The target is the MD-2-related lipid-recognition domain-containing protein from Brachycera.

Target sequence: MFKLCVLISSLLLAMQLGKALEFQDCGSKTGKFTQVTLEGCDTTKAECVLRRNTNVSISIDFALAETASAVKTVVHGKILGIEMPFPLNNPNACLNSGLKCPLDKNEAYRYTATLPVLKSYPKVSVLVKWELQDQNSVDIVCVEIPAKIQ

Starting minibinder sequence: SAMREFREFLIEVIKEVSKYLNQGKKDEAKEVVERKKEKIKEMVERGGIPPNFKTLVRYLDENKDIDPMMFMLKVPELLLEEHQ

Predicted starting complex, target first:
């Protein structure tokens, strides 16, 4: 009796802790991401808190099944069910992102980017869609990141 | 209610703006905002709308060249503030 109650309580606590930040695949086609890291984000929360007037760094570890001669970064945010583009200063992932294009198939890579969280951004929850696309605008990886701008 | 009608109207506006922005058609997105801004102001003036939306009216009046991306950011913040 006592041991069963302790086990049930421990399972309930583990289920609560299982609400950590999750990075969902939103349509990776020619590649697969294996790890996503956001510096300054508390991954024990269900949403990454992005503080305005700060920078956030993202790292995506991935491999691809097809060669890519070029890589383009495309970012969208979804708010109130409406998807809007967030243009980047540097959408060319072959430059200053840790990638040396062309990318060879069956090789592992690490993409990195640092982005400002502007003061003009709203204090809202946003579902961030981060895409790395090849020369044909085909998704190598597609990552969805639940975030809250504060 | 006036707020329900206004919310539905604003959601339709930002859907149309978002459509053009996702197509890379920034000028067309801006034109949607310009076409709709007088109705937005009229609906707020009519009454029954929370006072935080007066900041949207001020934004529309004070900006001769409205950035459709900034409009897309401001409207959801105001709508979510009313619900929170």
């Amino acid at each position: 009796m006592f041991k069963l109650c302790v086990l049930i309580s421990s399972l309930l606590l583990a289920m609560q802790l299982g609400k950590a930040l999750e990075f969902q695949d939103c349509g990776s086609k020619t590649g697969k991401f294996t790890q996503v890291t956001l510096e300054g984000c508390d991954t024990t929360k269900a949403e990454c808190v992005l503080r305005r007037n700060t920078n956030v760094s993202i790292s995506i570890d991935f491999a691809l099944a097809e060669t890519a001669s070029a890589v383009k970064t495309v970012v969208h945010g979804k708010i109130l069910g409406i998807e809007m583009p967030f243009p980047l200063n540097n959408p060319n992932a072959c430059l200053n992102s840790g990638l040396k294009c062309p990318l060879d198939k069956n090789e592992a890579y690490r993409y990195t980017a640092t982005l400002p969280v502007l003061k003009s951004y709203p204090k809202v929850s946003v579902l961030v869609k981060w895409e790395l696309q090849d020369q044909n605008s085909v998704d190598i990886v597609c990552v969805e990141i639940p975030a809250k701008i504060q | 209610s006036a707020m329900r009608e206004f919310r539905e109207f604003l959601i339709e506006v930002i859907k149309e703006v978002s459509k053009y922005l996702n197509q890379g058609k920034k000028d067309e997105a801006k034109e949607v905002v310009e076409r709709k801004k007088e109705k937005i102001k009229e609906m707020v003036e009519r009454g029954g709308i929370p006072p935080n939306f007066k900041t949207l009216v001020r934004y529309l009046d004070e900006n001769k060249d409205i950035d459709p991306m900034m409009f897309m950011l401001k409207v959801p913040e105001l709508l979510l503030e009313e619900h929170q």

The structures and binding effects described here, however plausible, are computed rather than measured.

## Mutant 1

Binder N22, in helix 1, hydrogen-bonds to the backbone of target E83. Quick check on N22->E: gain, loss, or wash?

Prediction: A large loss. No reliable binding pose emerges. Glutamate lacks asparagine's side-chain hydrogen-bond donor and brings negative charge near target E83, and either could be responsible.

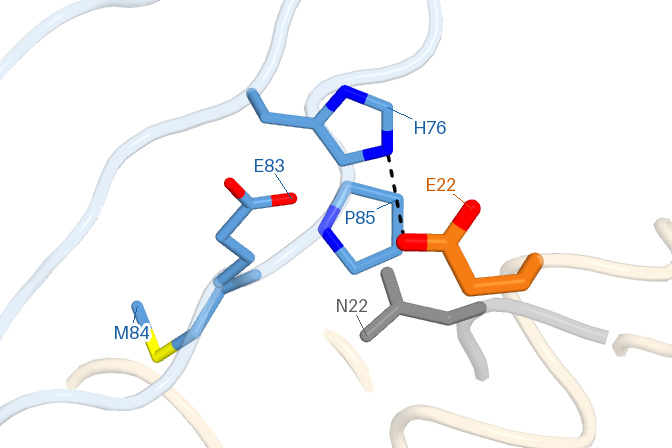
N22->E beside target H76, E83, M84 and P85, with the old side chain gray, the new one orange and target residues blue. These views use one predicted model apiece and draw its polar contacts as dashes; the discussion ignores those that don't recur across predictions.

## Mutant 2

Binder L21, in helix 1, rests on target P85. In helix 4, binder L79 touches target L80, and binder L80 touches target L80 and V124. Do L21->V, L79->M and L80->M together strengthen or weaken predicted binding?

Prediction: They weaken it greatly. The mutant finds no convincing pose. The leucines may fit this nonpolar surface better, but no single substitution can be blamed.

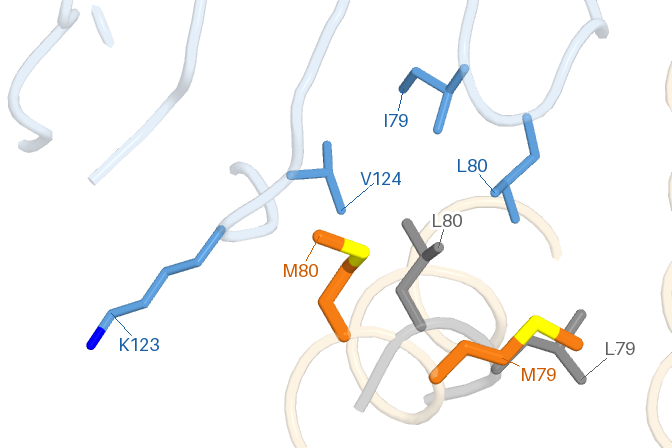
L80->M and L79->M with target I79, L80, K123 and V124.

## Mutant 3

Binder N22 bonds to target E83's backbone, while binder E62, in helix 3, has no lasting target contact. Binder E77, in helix 4, touches target P122 and bonds to target K123's backbone. Compared with the template, the best design so far, do N22->E, E62->M and E77->L improve binding?

Prediction: No, binding declines sharply. The pose is uncertain. N22->E is damaging alone, so this says little about the other two substitutions.

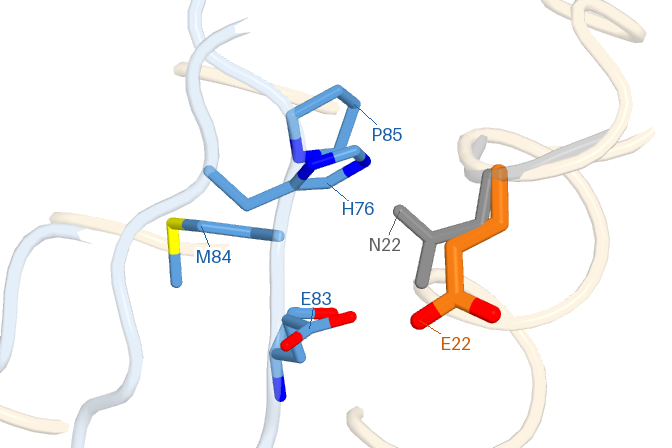
N22->E, laid onto the template's pose, with target H76, E83, M84 and P85.

## Mutant 4

Binder L21 lies against target P85. Does L21->P represent an improvement in binding?

Prediction: No, a large regression. The mutant has no dependable pose. Proline lacks a backbone amide hydrogen and probably distorts helix 1 right beside binder N22.

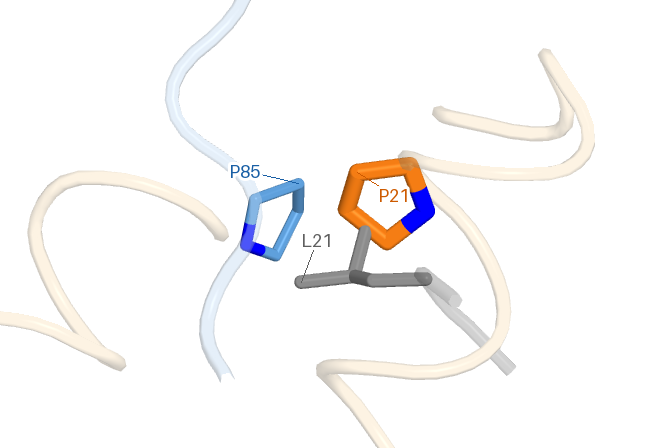
L21->P with target P85.

## Mutant 5

Binder K15, in helix 1, leans on target I82. Following K15->W, how does the binder compare with the template?

Prediction: It binds worse. Tryptophan still touches target I82, and binder N22 gains a hydrogen bond to target H76, but binder P76 loses target L80. The bulky ring may shift how the binder sits.

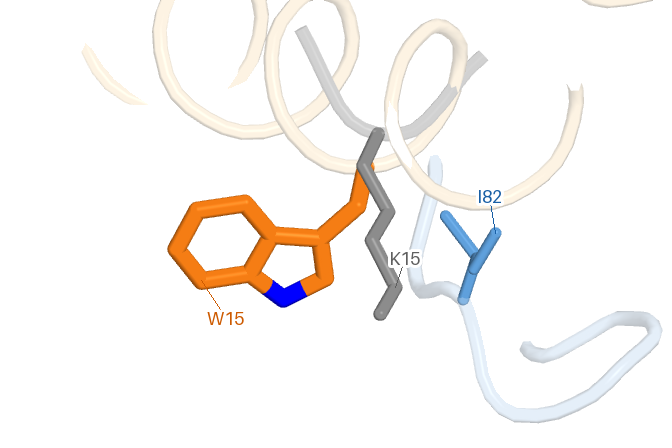
K15->W with target I82.

## Mutant 6

Binder P76, in helix 4, contacts target I79 and L80. Does the P76->M mutant bind less or more avidly than the template?

Prediction: About equally, so the template keeps proline. Methionine additionally reaches target I82 and M84, and binder M69 gains target M84 and F86. However, binder E77 loses its hydrogen bond to target K123's backbone, which may cancel the extra packing.

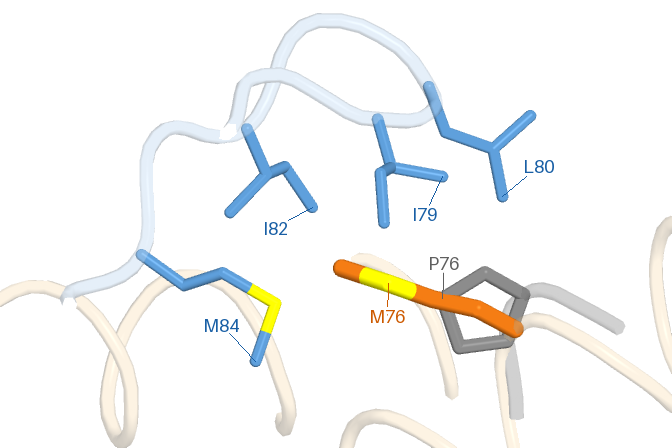
P76->M with target I79, L80, I82 and M84.

## Mutant 7

In helix 4, binder M70 grazes target S120, binder L73 contacts target M84 and P122, and binder L80 contacts target L80 and V124. Are M70->H, L73->F and L80->E together a gain, a loss, or a wash?

Prediction: A gain, and all three enter the template. F73 keeps leucine's partners and adds target F86 and Y121. E80 gives up target L80, keeps V124 and hydrogen-bonds to target S125's backbone. H70 makes no stable contact, while binder M69 picks up target M84. Aromatic packing plausibly helps, though this mutant alone cannot assign credit.

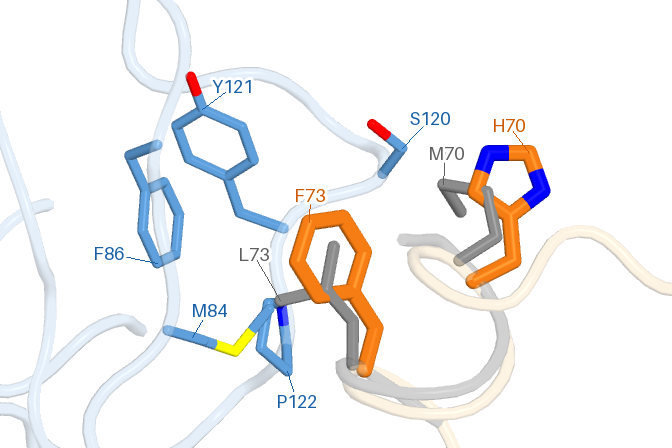
L73->F and M70->H with target M84, F86, S120, Y121 and P122.

## Mutant 8

Binder N22 bonds to target E83's backbone, binder F73 contacts target M84, F86, Y121 and P122, and binder L79 touches target L80. Are N22->E, F73->L and L79->V expected to strengthen or weaken binding?

Prediction: To weaken it greatly. No trustworthy pose results. N22->E could account for this by itself, leaving the other effects unresolved.

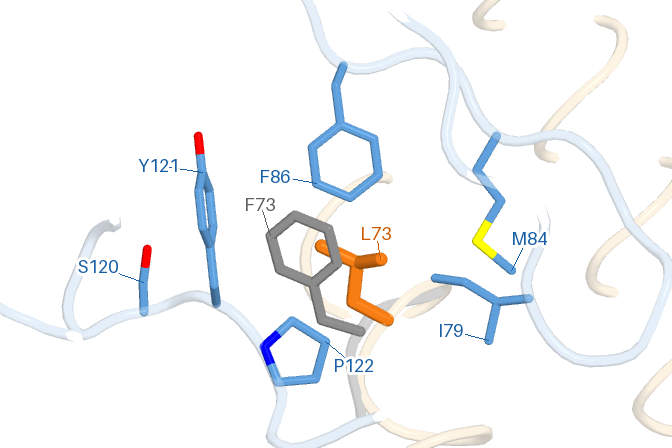
F73->L with target I79, M84, F86, S120, Y121 and P122.

## Mutant 9

Binder N22 meets a target strand through its hydrogen bond to the E83 backbone. Compared with the template, does N22->Y improve binding?

Prediction: No, binding declines steeply. Tyrosine lies against target H76 and E83 and hydrogen-bonds to E83, but no longer to its backbone. Binder S18 bonds to that backbone instead, and binder M69 loses target M84. Asparagine's short amide probably suits the strand better than a large ring.

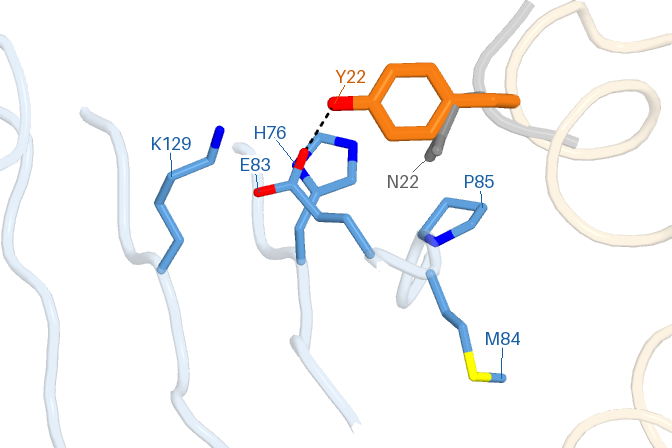
N22->Y with target H76, E83, M84, P85 and K129.

## Mutant 10

Binder F73 nestles among target M84, F86, Y121 and P122. Is F73->L alone an improvement?

Prediction: No, a major regression. Leucine retains only target M84 and P122. This reversal isolates position 73 and suggests that the ring's reach to the target aromatics contributes to mutant 7's gain.

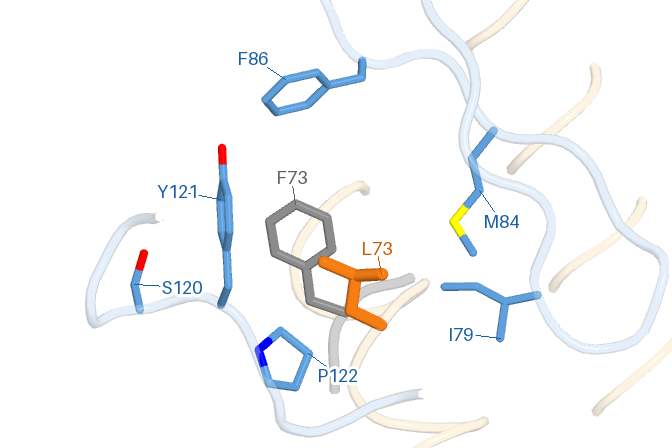
F73->L with target I79, M84, F86, S120, Y121 and P122.

## Mutant 11

Binder N22 still bonds to target E83's backbone in the template carrying F73. After N22->E, how does binding compare?

Prediction: It is far worse. Glutamate touches and hydrogen-bonds to target H76 but abandons the E83 backbone. As with tyrosine, binder S18 takes up that backbone and binder M69 loses target M84. Asparagine's own bond appears hard to replace.

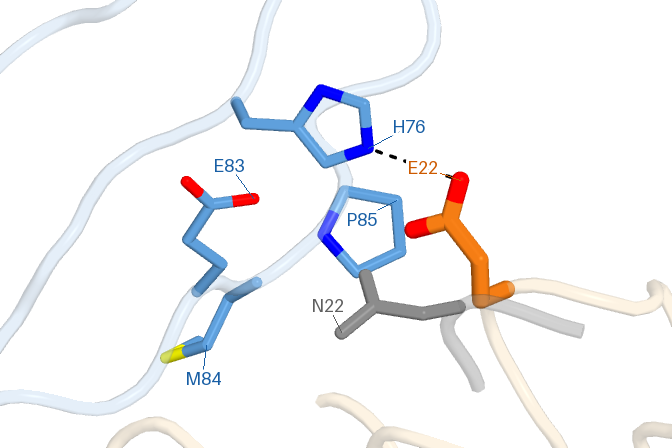
N22->E with target H76, E83, M84 and P85.

## Mutant 12

Binder S18, in helix 1, only brushes target I82 and E83 in this template. Does the S18->A mutant bind less or more avidly?

Prediction: More avidly, and A18 joins the template. Alanine brushes the same residues, so contacts do not explain the gain. Its greater preference for helices may steady helix 1.

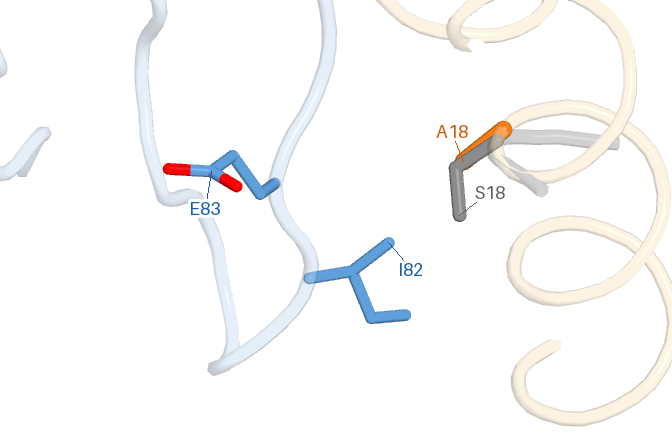
S18->A with target I82 and E83.

## Mutant 13

Binder A18 makes only faint contact with target I82 and E83. Quick check on A18->R: gain, loss, or wash?

Prediction: A heavy loss. No clear pose is found. A site that accommodates serine and alanine may have no room for long, charged arginine.

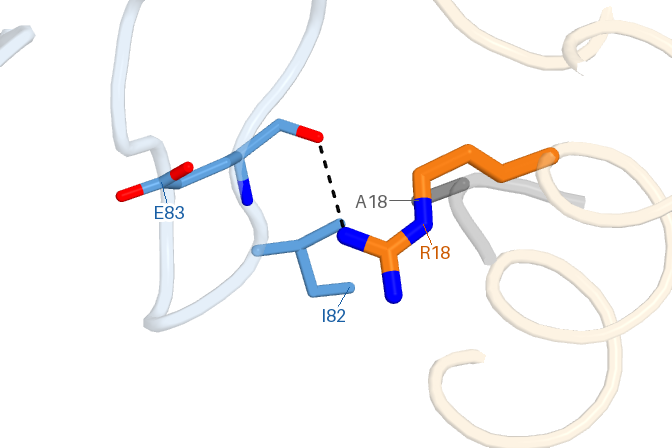
A18->R with target I82 and E83.

## Mutant 14

Binder E77 lies against target P122 and K123 and bonds to the K123 backbone. Is E77->K expected to strengthen or weaken binding?

Prediction: To weaken it severely. Lysine merely skims target P122 and V124, and the hydrogen bond disappears. Its positive charge is probably unwelcome near target K123 and R52.

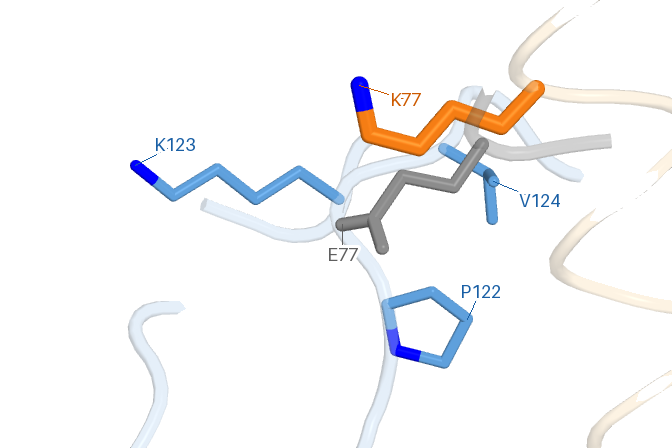
E77->K with target P122, K123 and V124.

## Mutant 15

With A18 in place, binder F73 contacts target M84, S120, Y121 and P122. Does F73->L improve binding over this template?

Prediction: No, binding falls sharply. Again leucine reaches only target M84 and P122, apparently too small to cover the patch.

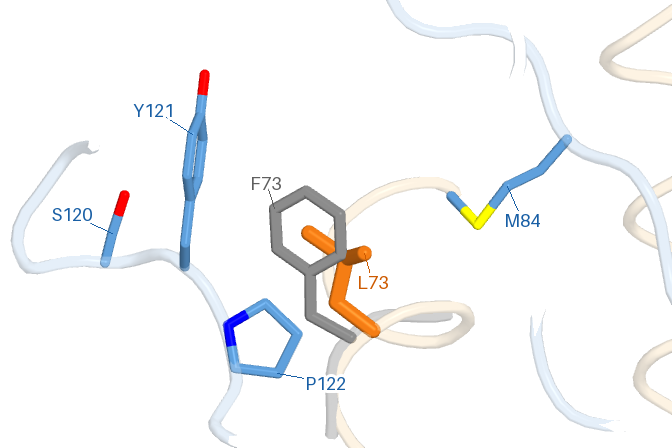
F73->L with target M84, S120, Y121 and P122.

## Mutant 16

Binder M69, in helix 4, touches target M84. Does M69->F represent an improvement?

Prediction: Yes, an improvement, and F69 is kept. The ring trades target M84 for P85 and P87, plausibly because aromatic faces pack well against prolines. Binder N22 gains a hydrogen bond to target H76, and binder N22 and M72 both reach target P85, although binder L79 loses target L80.

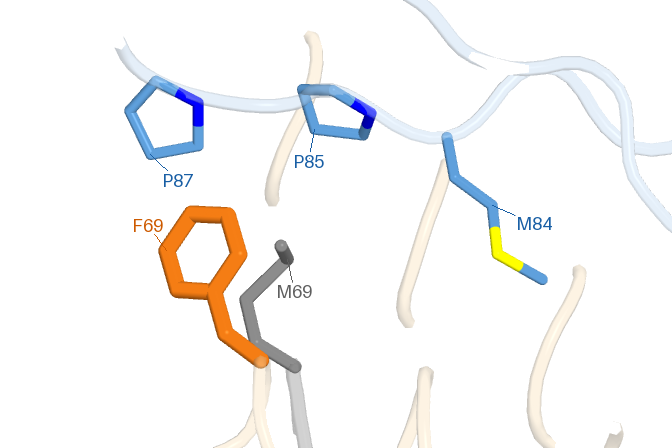
M69->F with target M84, P85 and P87.

## What the predictions favor

The best design is mutant 16, which carries S18->A, M69->F, M70->H, L73->F and L80->E. It has a confidently modelled interface and is predicted to bind far better than the starting design.

Final sequence: SAMREFREFLIEVIKEVAKYLNQGKKDEAKEVVERKKEKIKEMVERGGIPPNFKTLVRYLDENKDIDPFHFMFKVPELLEEEHQ

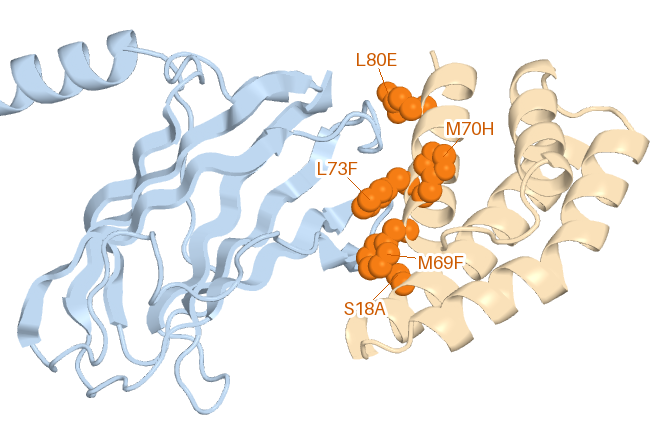
The whole final complex, with the target pale blue, the binder pale orange and side chains that differ from the start as orange spheres.

The predictions favor a nonpolar core flanked by hydrogen bonds to the target backbone. On binder helix 4, they prefer phenylalanine at 73, against target M84, F86, Y121 and P122, and at 69, against target P85 and P87. Binder M72 and P76 extend this surface, with methionine doing about as well at 76. Binder I14, K15 and L21 cover target I82 and P85 from helix 1, where small alanine is preferred at 18.

The favored polar anchors are binder N22, bonding to target H76 and the E83 backbone, and acidic binder E77, bonding to target K123's backbone and forming a salt bridge with target R52. Binder H70 and E80 are never tested alone, so their value remains open. The predictions argue against glutamate or tyrosine at binder position 22, arginine at 18, tryptophan at 15, proline at 21, leucine at 73 and lysine at 77.